User: Which surface of the target, a Nudix hydrolase domain-containing protein, is covered in this nanobody series?

Target: MSTKPGIAAAIVVQDDRVLMVQRRVKEGELSWQFPAGEVEAGESPEAAAVRETAEEVGLTVKAVRPLGERVHPKTGRQMSYTACEVVSGTATVVDTEELAELAWITHEQISEFVPYGLFEPVQAYLDEQLLHE

Starting nanobody: EVQLVESGGGLVQPGGSLRLSCAASGFTFSSYGMSWVRQAPGKGLEWIGRIDTRGSTDYNPSLKSLVTISRDNSKNTLYLQMNSLRAEDTATYYCATVGYEFGYFFYSYWGQGTTVTVSS

Structure prediction before any mutation:
């Protein structure tokens, strides 16, 4: 396991849509992901997910439940995913150095934004939350 | 229970063709990228290619002219077409789910494999 801080991601659902951000990654590439960042010393992964959402997109959310964890296959960092719901605010790109864009996407759009698919517990959660039938 | 079951392996003569299948169950197949990987006797794993949820493919350059990966989401089935087979294509062929996160591909579920033997 890596000695670097873990990464906490927030799965924010509102109005049958999930929030995604387009993050600037290596060498100027862009990647659609969830709001996420490092877990600070003394901070739970759930608290980090909430804090990072506010810092990145200006949205106040509350943690609903953990969805799961895994270890990143390249970096060895602990990755955690937390289901969140909106308390207040409107999502905008606040962290313009890290993020290029944001979008609230439907279940149908997931394959367009993440063509290879999501972490299984996250996909299962979104199947549950975003499908009405 | 997630299951991936490869089939279609067997004995084939050099120069022949073979189509492998990977039947998926226990998960929403259409939501996952898929990959084929092979392992020759006594060798390490060799990536063949992968296909995303919408059918777009990416191949190992050394195999690109010899293989075609396809999927039928309505049948929960992944396919590998192999042509102009050679003795060095003798291997166990595996299918796997694949995802992409933070710039890297990861493989979560693996099948048990199907063996292809290319021999006269």
């Amino acid at each position: 396991m890596s000695t670097k801080p873990g990464i906490a991601a927030a799965i924010v659902v509102q109005d049958d849509r999930v929030l995604m951000v387009q993050r600037r990654v290596k060498e100027g590439e862009l990647s659609w992901q969830f709001p996420a960042g490092e877990v600070e010393a003394g901070e739970s992964p759930e608290a980090a997910a909430v804090r990072e959402t506010a810092e990145e997109v200006g949205l106040t959310v509350k943690a609903v439940r953990p969805l799961g964890e895994r270890v990143h296959p390249k970096t060895g960092r602990q990755m955690s995913y937390t289901a969140c719901e909106v308390v207040s605010g409107t999502a905008t790109v606040v962290d313009t150095e890290e993020l290029a864009e944001l979008a609230w996407i439907t279940h149908e759009q997931i394959s367009e934004f993440v063509p290879y698919g999501l972490f299984e517990p996250v996909q299962a959660y979104l199947d549950e939350q975003l499908l009405h039938e | 229970e997630v299951q991936l079951v490869e089939s279609g392996g067997g004995l084939v003569q050099p120069g022949g063709s073979l189509r492998l299948s990977c039947a998926a169950s226990g998960f929403t197949f259409s939501s996952y990228g898929m990959s084929w990987v092979r392992q020759a006797p006594g060798k390490g794993l060799e990536w063949i290619g992968r296909i995303d949820t919408r059918g777009s493919t990416d191949y190992n350059p050394s195999l690109k002219s010899l293989v075609t990966i396809s999927r039928d989401n309505s049948k929960n089935t992944l396919y590998l077409q192999m042509n102009s087979l050679r003795a060095e294509d003798t291997a166990t062929y595996y299918c796997a789910t694949v995802g992409y996160e933070f710039g890297y591909f990861f493989y979560s579920y693996w099948g048990q494999g199907t063996t292809v033997t290319v021999s006269s």

Reply: The site spans several strands, neighbouring loops and helices near the target's C-terminus, although the starting nanobody has no reliable placement. All structures and binding changes here are computed predictions, not measurements. Numbering runs sequentially along each chain rather than following an antibody scheme.

User: What's the predicted effect of the nanobody substitutions G99M/F102L on binding?

Reply: Positive, and strongly so. A defined complex emerges, with CDR3's Met99 against target Leu118 and its Leu102 against target His72 and Met79. These flexible hydrophobic side chains plausibly suit the nonpolar surfaces there, though neither can take the credit alone. This variant becomes the current lead.

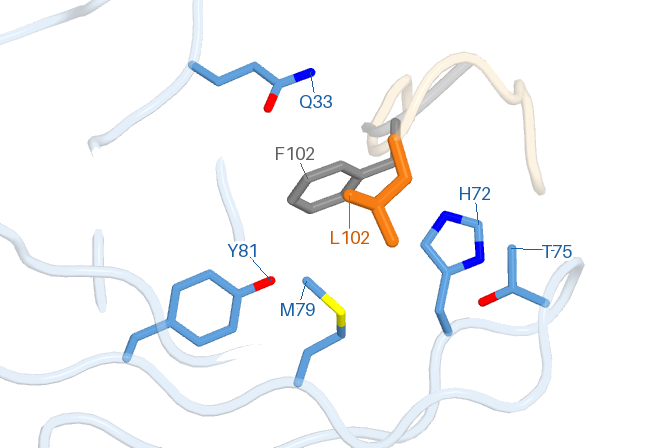
F102L, with the old side chain in gray, the new one in orange and target residues, including His72 and Met79, in blue. These views use one predicted model apiece and draw its polar contacts as dashes; the text counts only contacts that most of the models share.

User: Would swapping the current lead for its S31K/T53V variant improve our hit?

Reply: Yes, a predicted improvement, and both substitutions carry forward. In CDR1, Ser31 only grazes target Tyr116 and Gly117, whereas Lys31 reaches target Gln123 and forms a salt bridge with Asp127. In CDR2, Val53 gives up threonine's side-chain hydrogen bond to target Pro115, keeps the bond between their backbones and adds contact with target Ser111. The charge pairing, the packing or both could be responsible.

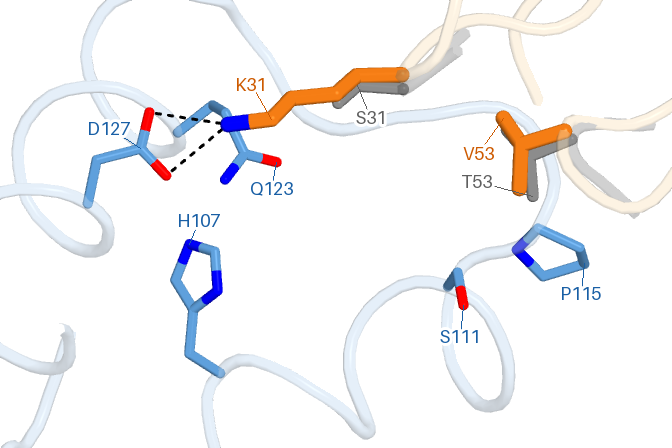
T53V and S31K, with target Ser111, Pro115, Gln123 and Asp127.

User: Is the nanobody a worse binder after V98W/G103V?

Reply: Yes, it's predicted to bind far worse. In the current lead's CDR3, Val98 rests against target Tyr116, and the Gly103 backbone hydrogen-bonds to target Lys26. The variant cannot be placed reliably. Tryptophan may be too bulky, or valine may disallow a backbone shape open to glycine.

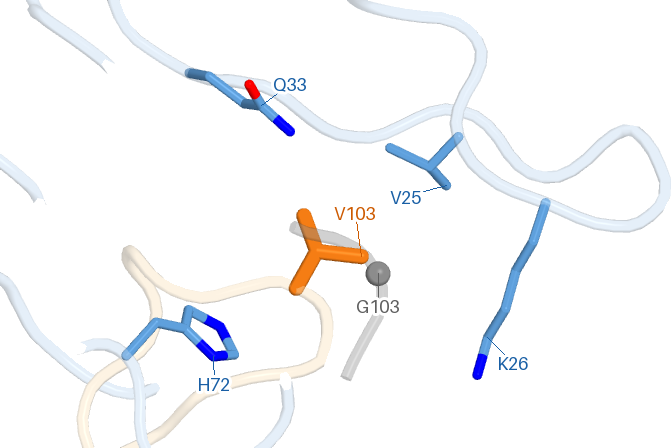
G103V laid onto the earlier design's pose, near target Val25, Lys26, Gln33 and His72.

User: Predict the consequence of D52W/Y100F for target engagement.

Reply: Probably much weaker engagement, with no dependable bound arrangement. In the current lead, CDR2's Asp52 lies against target Pro115 and Tyr116, while CDR3's Tyr100 touches that same tyrosine and hydrogen-bonds to target Glu29. Phenylalanine lacks the hydroxyl for such a bond, and tryptophan may crowd the target loop, but this trial cannot separate the two.

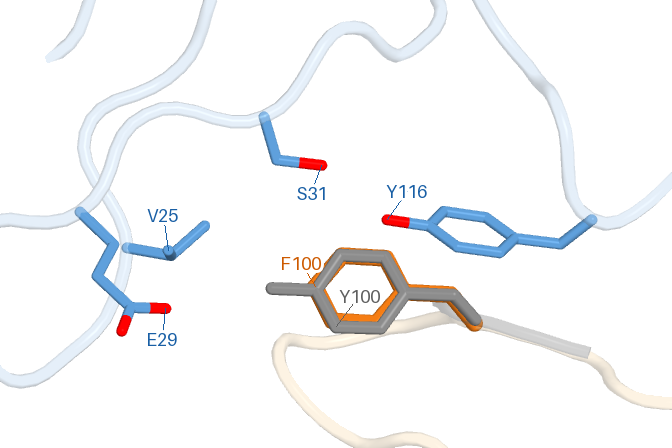
Y100F beside target Glu29, Ser31 and Tyr116.

User: Does the R50L/Y104W variant bind less well than the current lead?

Reply: Yes, less well in the prediction. CDR2's Arg50 lies against target Tyr116, which the shorter leucine hardly reaches. In CDR3, Trp104 keeps tyrosine's contacts with target His72 and Lys74 but loses Thr75. The neighbouring binder Gly103 also loses its hydrogen bond to target Lys26, suggesting a local disturbance of the loop.

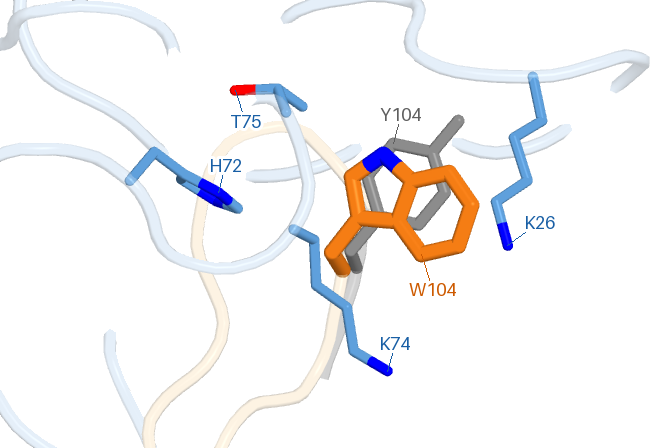
Y104W with target Lys26, His72, Lys74 and Thr75.

User: I'm tempted to drop K31S/L102F from the panel. Would that mean missing a better binder?

Reply: No, drop it; predicted binding declines. Both substitutions restore starting residues. Ser31 gives up target Gln123 and the Asp127 salt bridge, while Phe102 meets target Ile7 and Thr75 instead of His72 and Met79. Either change could explain the decline. A defined complex persists, so it doesn't strictly depend on binder Leu102.

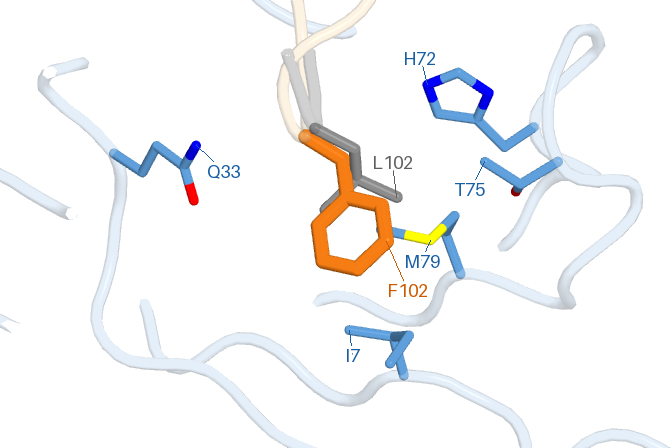
L102F among target Ile7, His72, Thr75 and Met79.

User: How is F105V expected to affect binding?

Reply: Negatively, by a wide margin. CDR3's Phe105 is among the binder residues gathered around target Tyr116, and with valine there the nanobody has no convincing placement. Since this substitution comes alone, it suggests that the large aromatic ring supplies packing that a short branched side chain cannot.

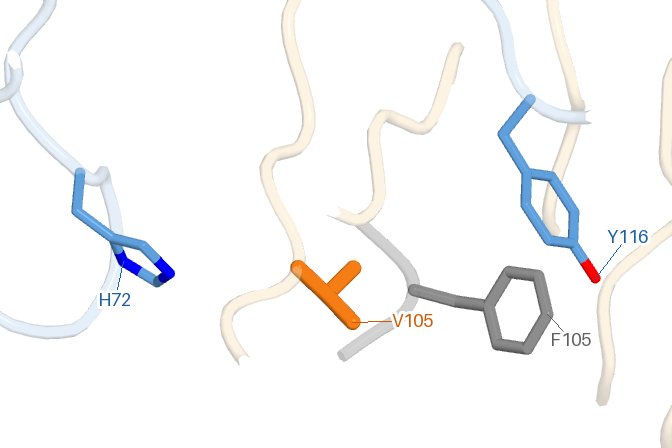
F105V near target His72 and Tyr116.

User: Would replacing the current lead with the Y32H/Y100N variant be an improvement?

Reply: No, a predicted setback. CDR1's Tyr32 sits against target Gly117 and hydrogen-bonds to the backbone of Leu118, whereas histidine only brushes target Tyr116 and Glu120. Binder Asn100 loses the bond to target Glu29 and just skims Ser31 and Tyr116. Both replacements can form hydrogen bonds, but they probably lack tyrosine's reach.

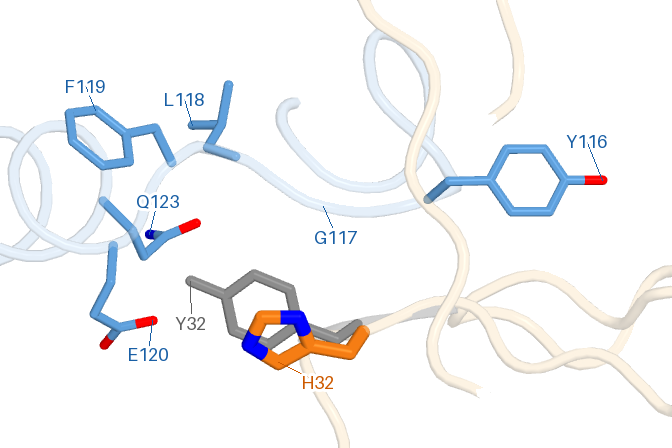
Y32H alongside target Tyr116, Gly117, Leu118 and Glu120.

User: Does S108W make this a worse binder than the current lead?

Reply: No, it's predicted to bind better. CDR3's Ser108 has no persistent contact with the target, while tryptophan lies against target Arg70 and Pro73. A broad indole ring is a good partner for both arginine and proline. Next door, binder Tyr109 gains packing and a hydrogen bond with target Glu120, so some benefit may be indirect. Trp108 joins the current lead.

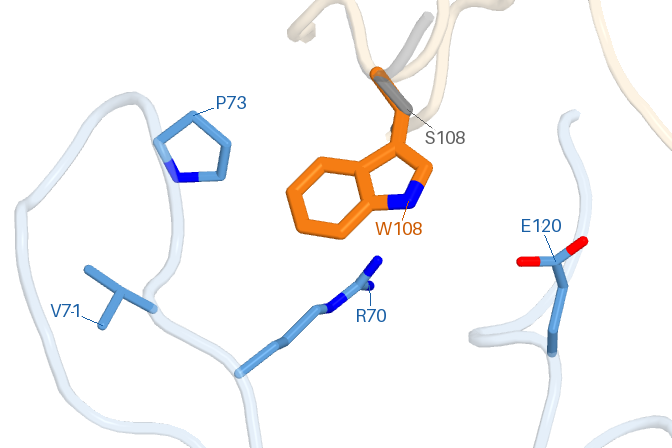
S108W with target Arg70, Val71, Pro73 and Glu120.

User: What do you predict F106L does to target engagement?

Reply: It probably weakens it greatly. CDR3's Phe106 spans target Arg70, His72 and Pro73. Leucine keeps the histidine and proline but misses the arginine, and binder Tyr109 loses its hold on target Glu120. Hydrophobicity alone seems insufficient, and the ring may also help position nearby CDR3 residues.

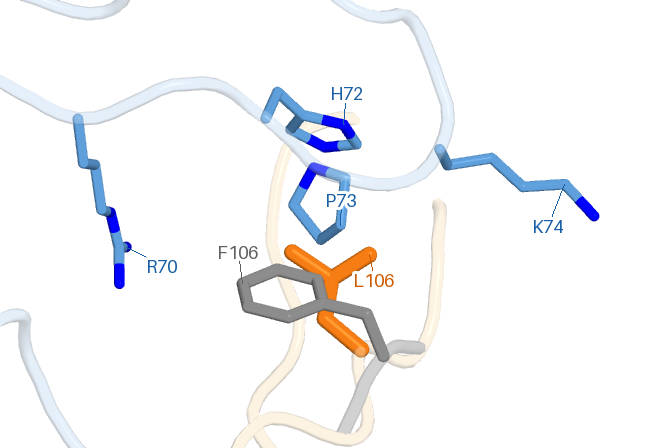
F106L beside target Arg70, His72, Pro73 and Lys74.

User: Does the V53I/E101I variant bind the target less well than the current lead?

Reply: Yes, far less well by prediction, and its position on the target becomes uncertain. In the current lead, CDR3's Glu101 forms a salt bridge with target Arg70, hydrogen-bonds to Tyr81, and meets His72 through packing and a backbone hydrogen bond. Isoleucine cannot replace the carboxylate's chemistry. That is a plausible cause, but enlarging binder Val53 beside target Ser111 and Pro115 may also contribute.

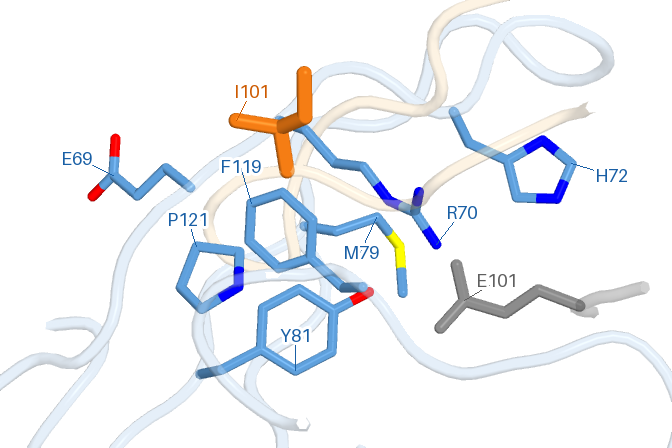
E101I superimposed on the earlier design's pose, with target Arg70, His72 and Tyr81.

User: If I leave Y32N/R54H off the panel, am I missing a better binder?

Reply: No, leave it off; computed binding falls sharply. Asn32 loses tyrosine's contacts with target Gly117 and Leu118, and CDR2's His54 loses arginine's contact with target Glu112. Neither finds a lasting partner. The nanobody also shifts, separating its Val53 from target Ser111 and its Met99 and Phe106 from target Arg70. One or both of the longer original side chains may help set its orientation.

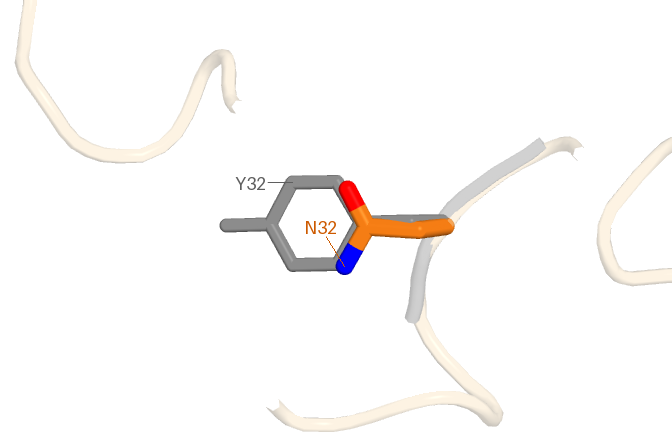
Y32N with the old binder laid onto the new pose, where no target residue is close enough to draw.

User: What's the prediction for R50Y's effect on binding?

Reply: Negative, and heavily so. Binder Arg50 runs alongside target Tyr116, but a tyrosine in its place leaves no trustworthy complex. The earlier variant containing Leu50 still docks, so a rigid ring may be harder to accommodate here than an aliphatic chain. The contacts alone don't settle why.

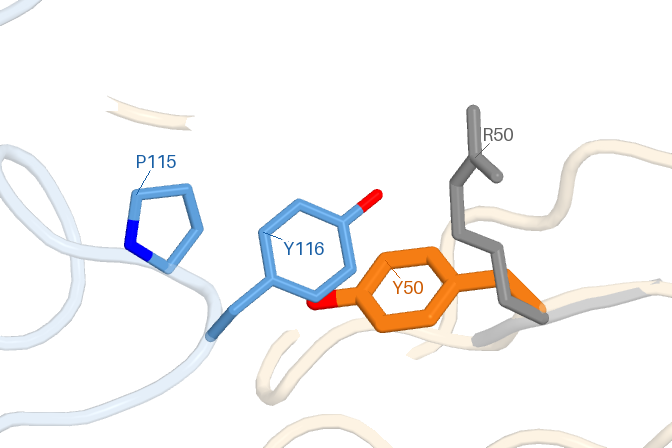
R50Y overlaid on the earlier design's pose, beside target Pro115 and Tyr116.

User: Would moving from the current lead to the G103Y variant improve our hit?

Reply: No, it's a large predicted setback. Binder Gly103 hydrogen-bonds through its backbone to target Lys26, and the tyrosine variant has no reliable placement. This echoes the trial containing G103V, now with the position isolated. The loop probably needs glycine's small size or its backbone freedom.

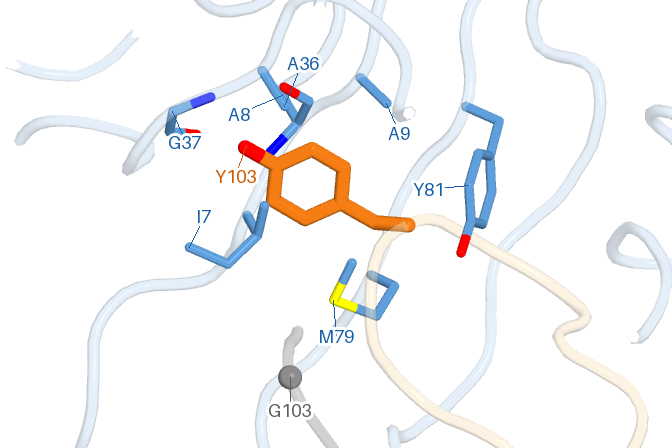
G103Y laid onto the earlier design's pose, among target Ile7, Ala9, Ala36, Met79 and Tyr81.

User: Is the binder worse after F106Q than the current lead is?

Reply: Yes, it's expected to bind much worse. Gln106 keeps target His72 and Pro73 and adds Lys74, but loses Arg70. Binder Met99 also leaves that arginine, and binder Tyr109 parts from target Glu120. A new contact between binder Val53 and target Tyr116 doesn't compensate. With leucine and glutamine both faring badly, the aromatic ring looks important.

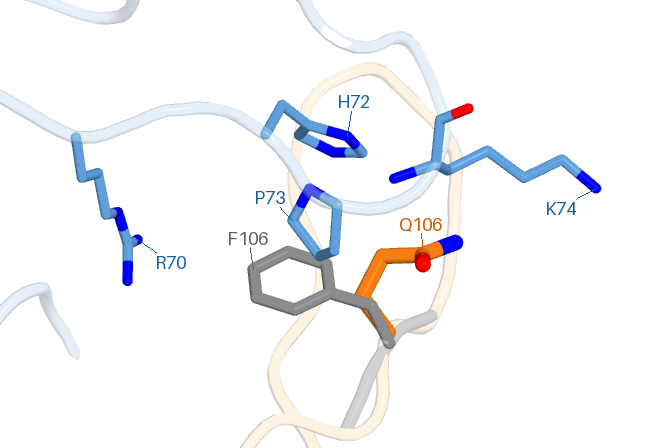
F106Q near target Arg70, His72, Pro73 and Lys74.

User: Predict how Y100S/Y109V changes target engagement.

Reply: Probably far weaker engagement. Ser100 loses the hydrogen bond to target Glu29 and scarcely reaches Tyr116, while Val109 loses the bond and packing with target Glu120. Each substitution removes a CDR3 tyrosine that offers a ring for packing and a hydroxyl suited to an acidic partner. Their separate costs are unknown.

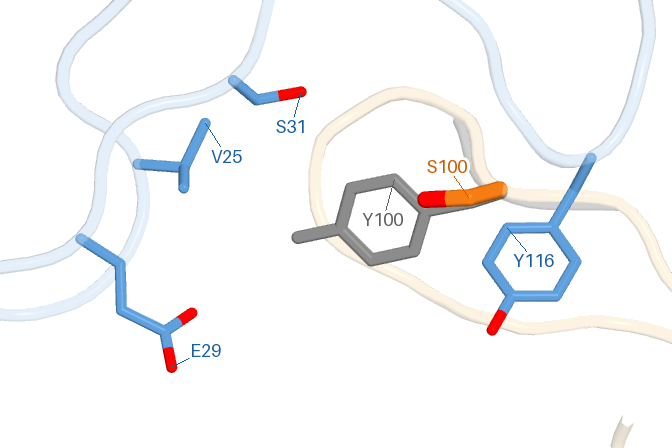
Y100S with target Val25, Glu29, Ser31 and Tyr116.

User: Does the E101Y variant bind less well than the current lead?

Reply: Yes, modelled binding is far poorer, with no well-defined complex. Tyrosine is bulkier than binder Glu101 and lacks its negative charge, so it cannot form the salt bridge with target Arg70 and may not fit beside His72 and Tyr81. Together with the trial containing E101I, this points to a preference for a carboxylate here.

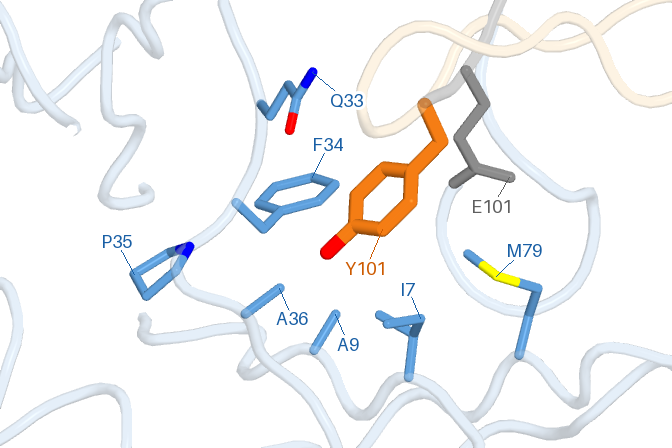
E101Y among target Ile7, Gln33, Phe34, Pro35 and Met79.

User: Which design comes out best overall?

Reply: The one carrying S31K/T53V/G99M/F102L/S108W. It has a confidently modelled interface and far better predicted binding than the starting nanobody.

Final nanobody: EVQLVESGGGLVQPGGSLRLSCAASGFTFSKYGMSWVRQAPGKGLEWIGRIDVRGSTDYNPSLKSLVTISRDNSKNTLYLQMNSLRAEDTATYYCATVMYELGYFFYWYWGQGTTVTVSS

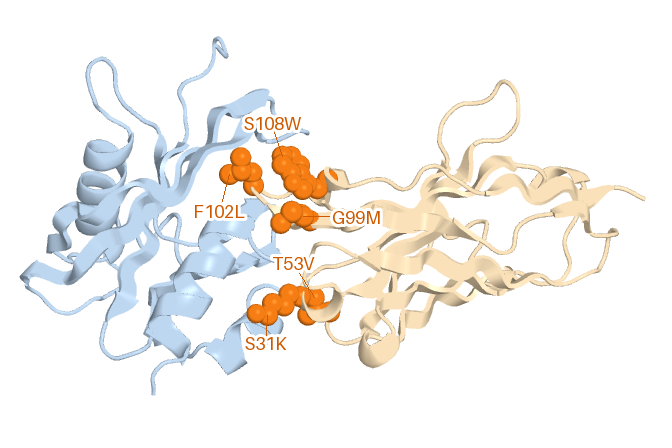
The whole final complex, with the target in pale blue, the binder in pale orange and side chains that differ from the start as orange spheres.

User: So what does this target want from a binder?

Reply: The predictions favor covering two main patches. At the patch around target Arg70, His72 and Pro73, they favor an acidic Glu101 and aromatic Phe106 and Trp108 on the binder, each supported by single substitutions. Binder Met99, Leu102 and Tyr104 add packing nearby, and position 103 does best as glycine.

At the target loop from Pro115 to Leu118, they favor surrounding Tyr116 with the binder's aromatic Phe105 and long, flexible Arg50, accompanied by Asp52, Val98 and Tyr100. Backbone hydrogen bonds from binder Gly33 and Val53 also secure this loop.

Around these patches, the favored design pairs Lys31 with target Asp127, Tyr32 with the target Leu118 backbone, Tyr100 with target Glu29 and Tyr109 with target Glu120. Those binder positions change only in paired substitutions, so their individual importance is less certain.

The predictions argue against shrinking the aromatics at binder positions 32, 100, 105, 106 and 109, removing the charge at 101, or putting a ring at 50 or 103. Added bulk is most clearly favored at 108, where a small, unengaged side chain gives way to one that reaches the target.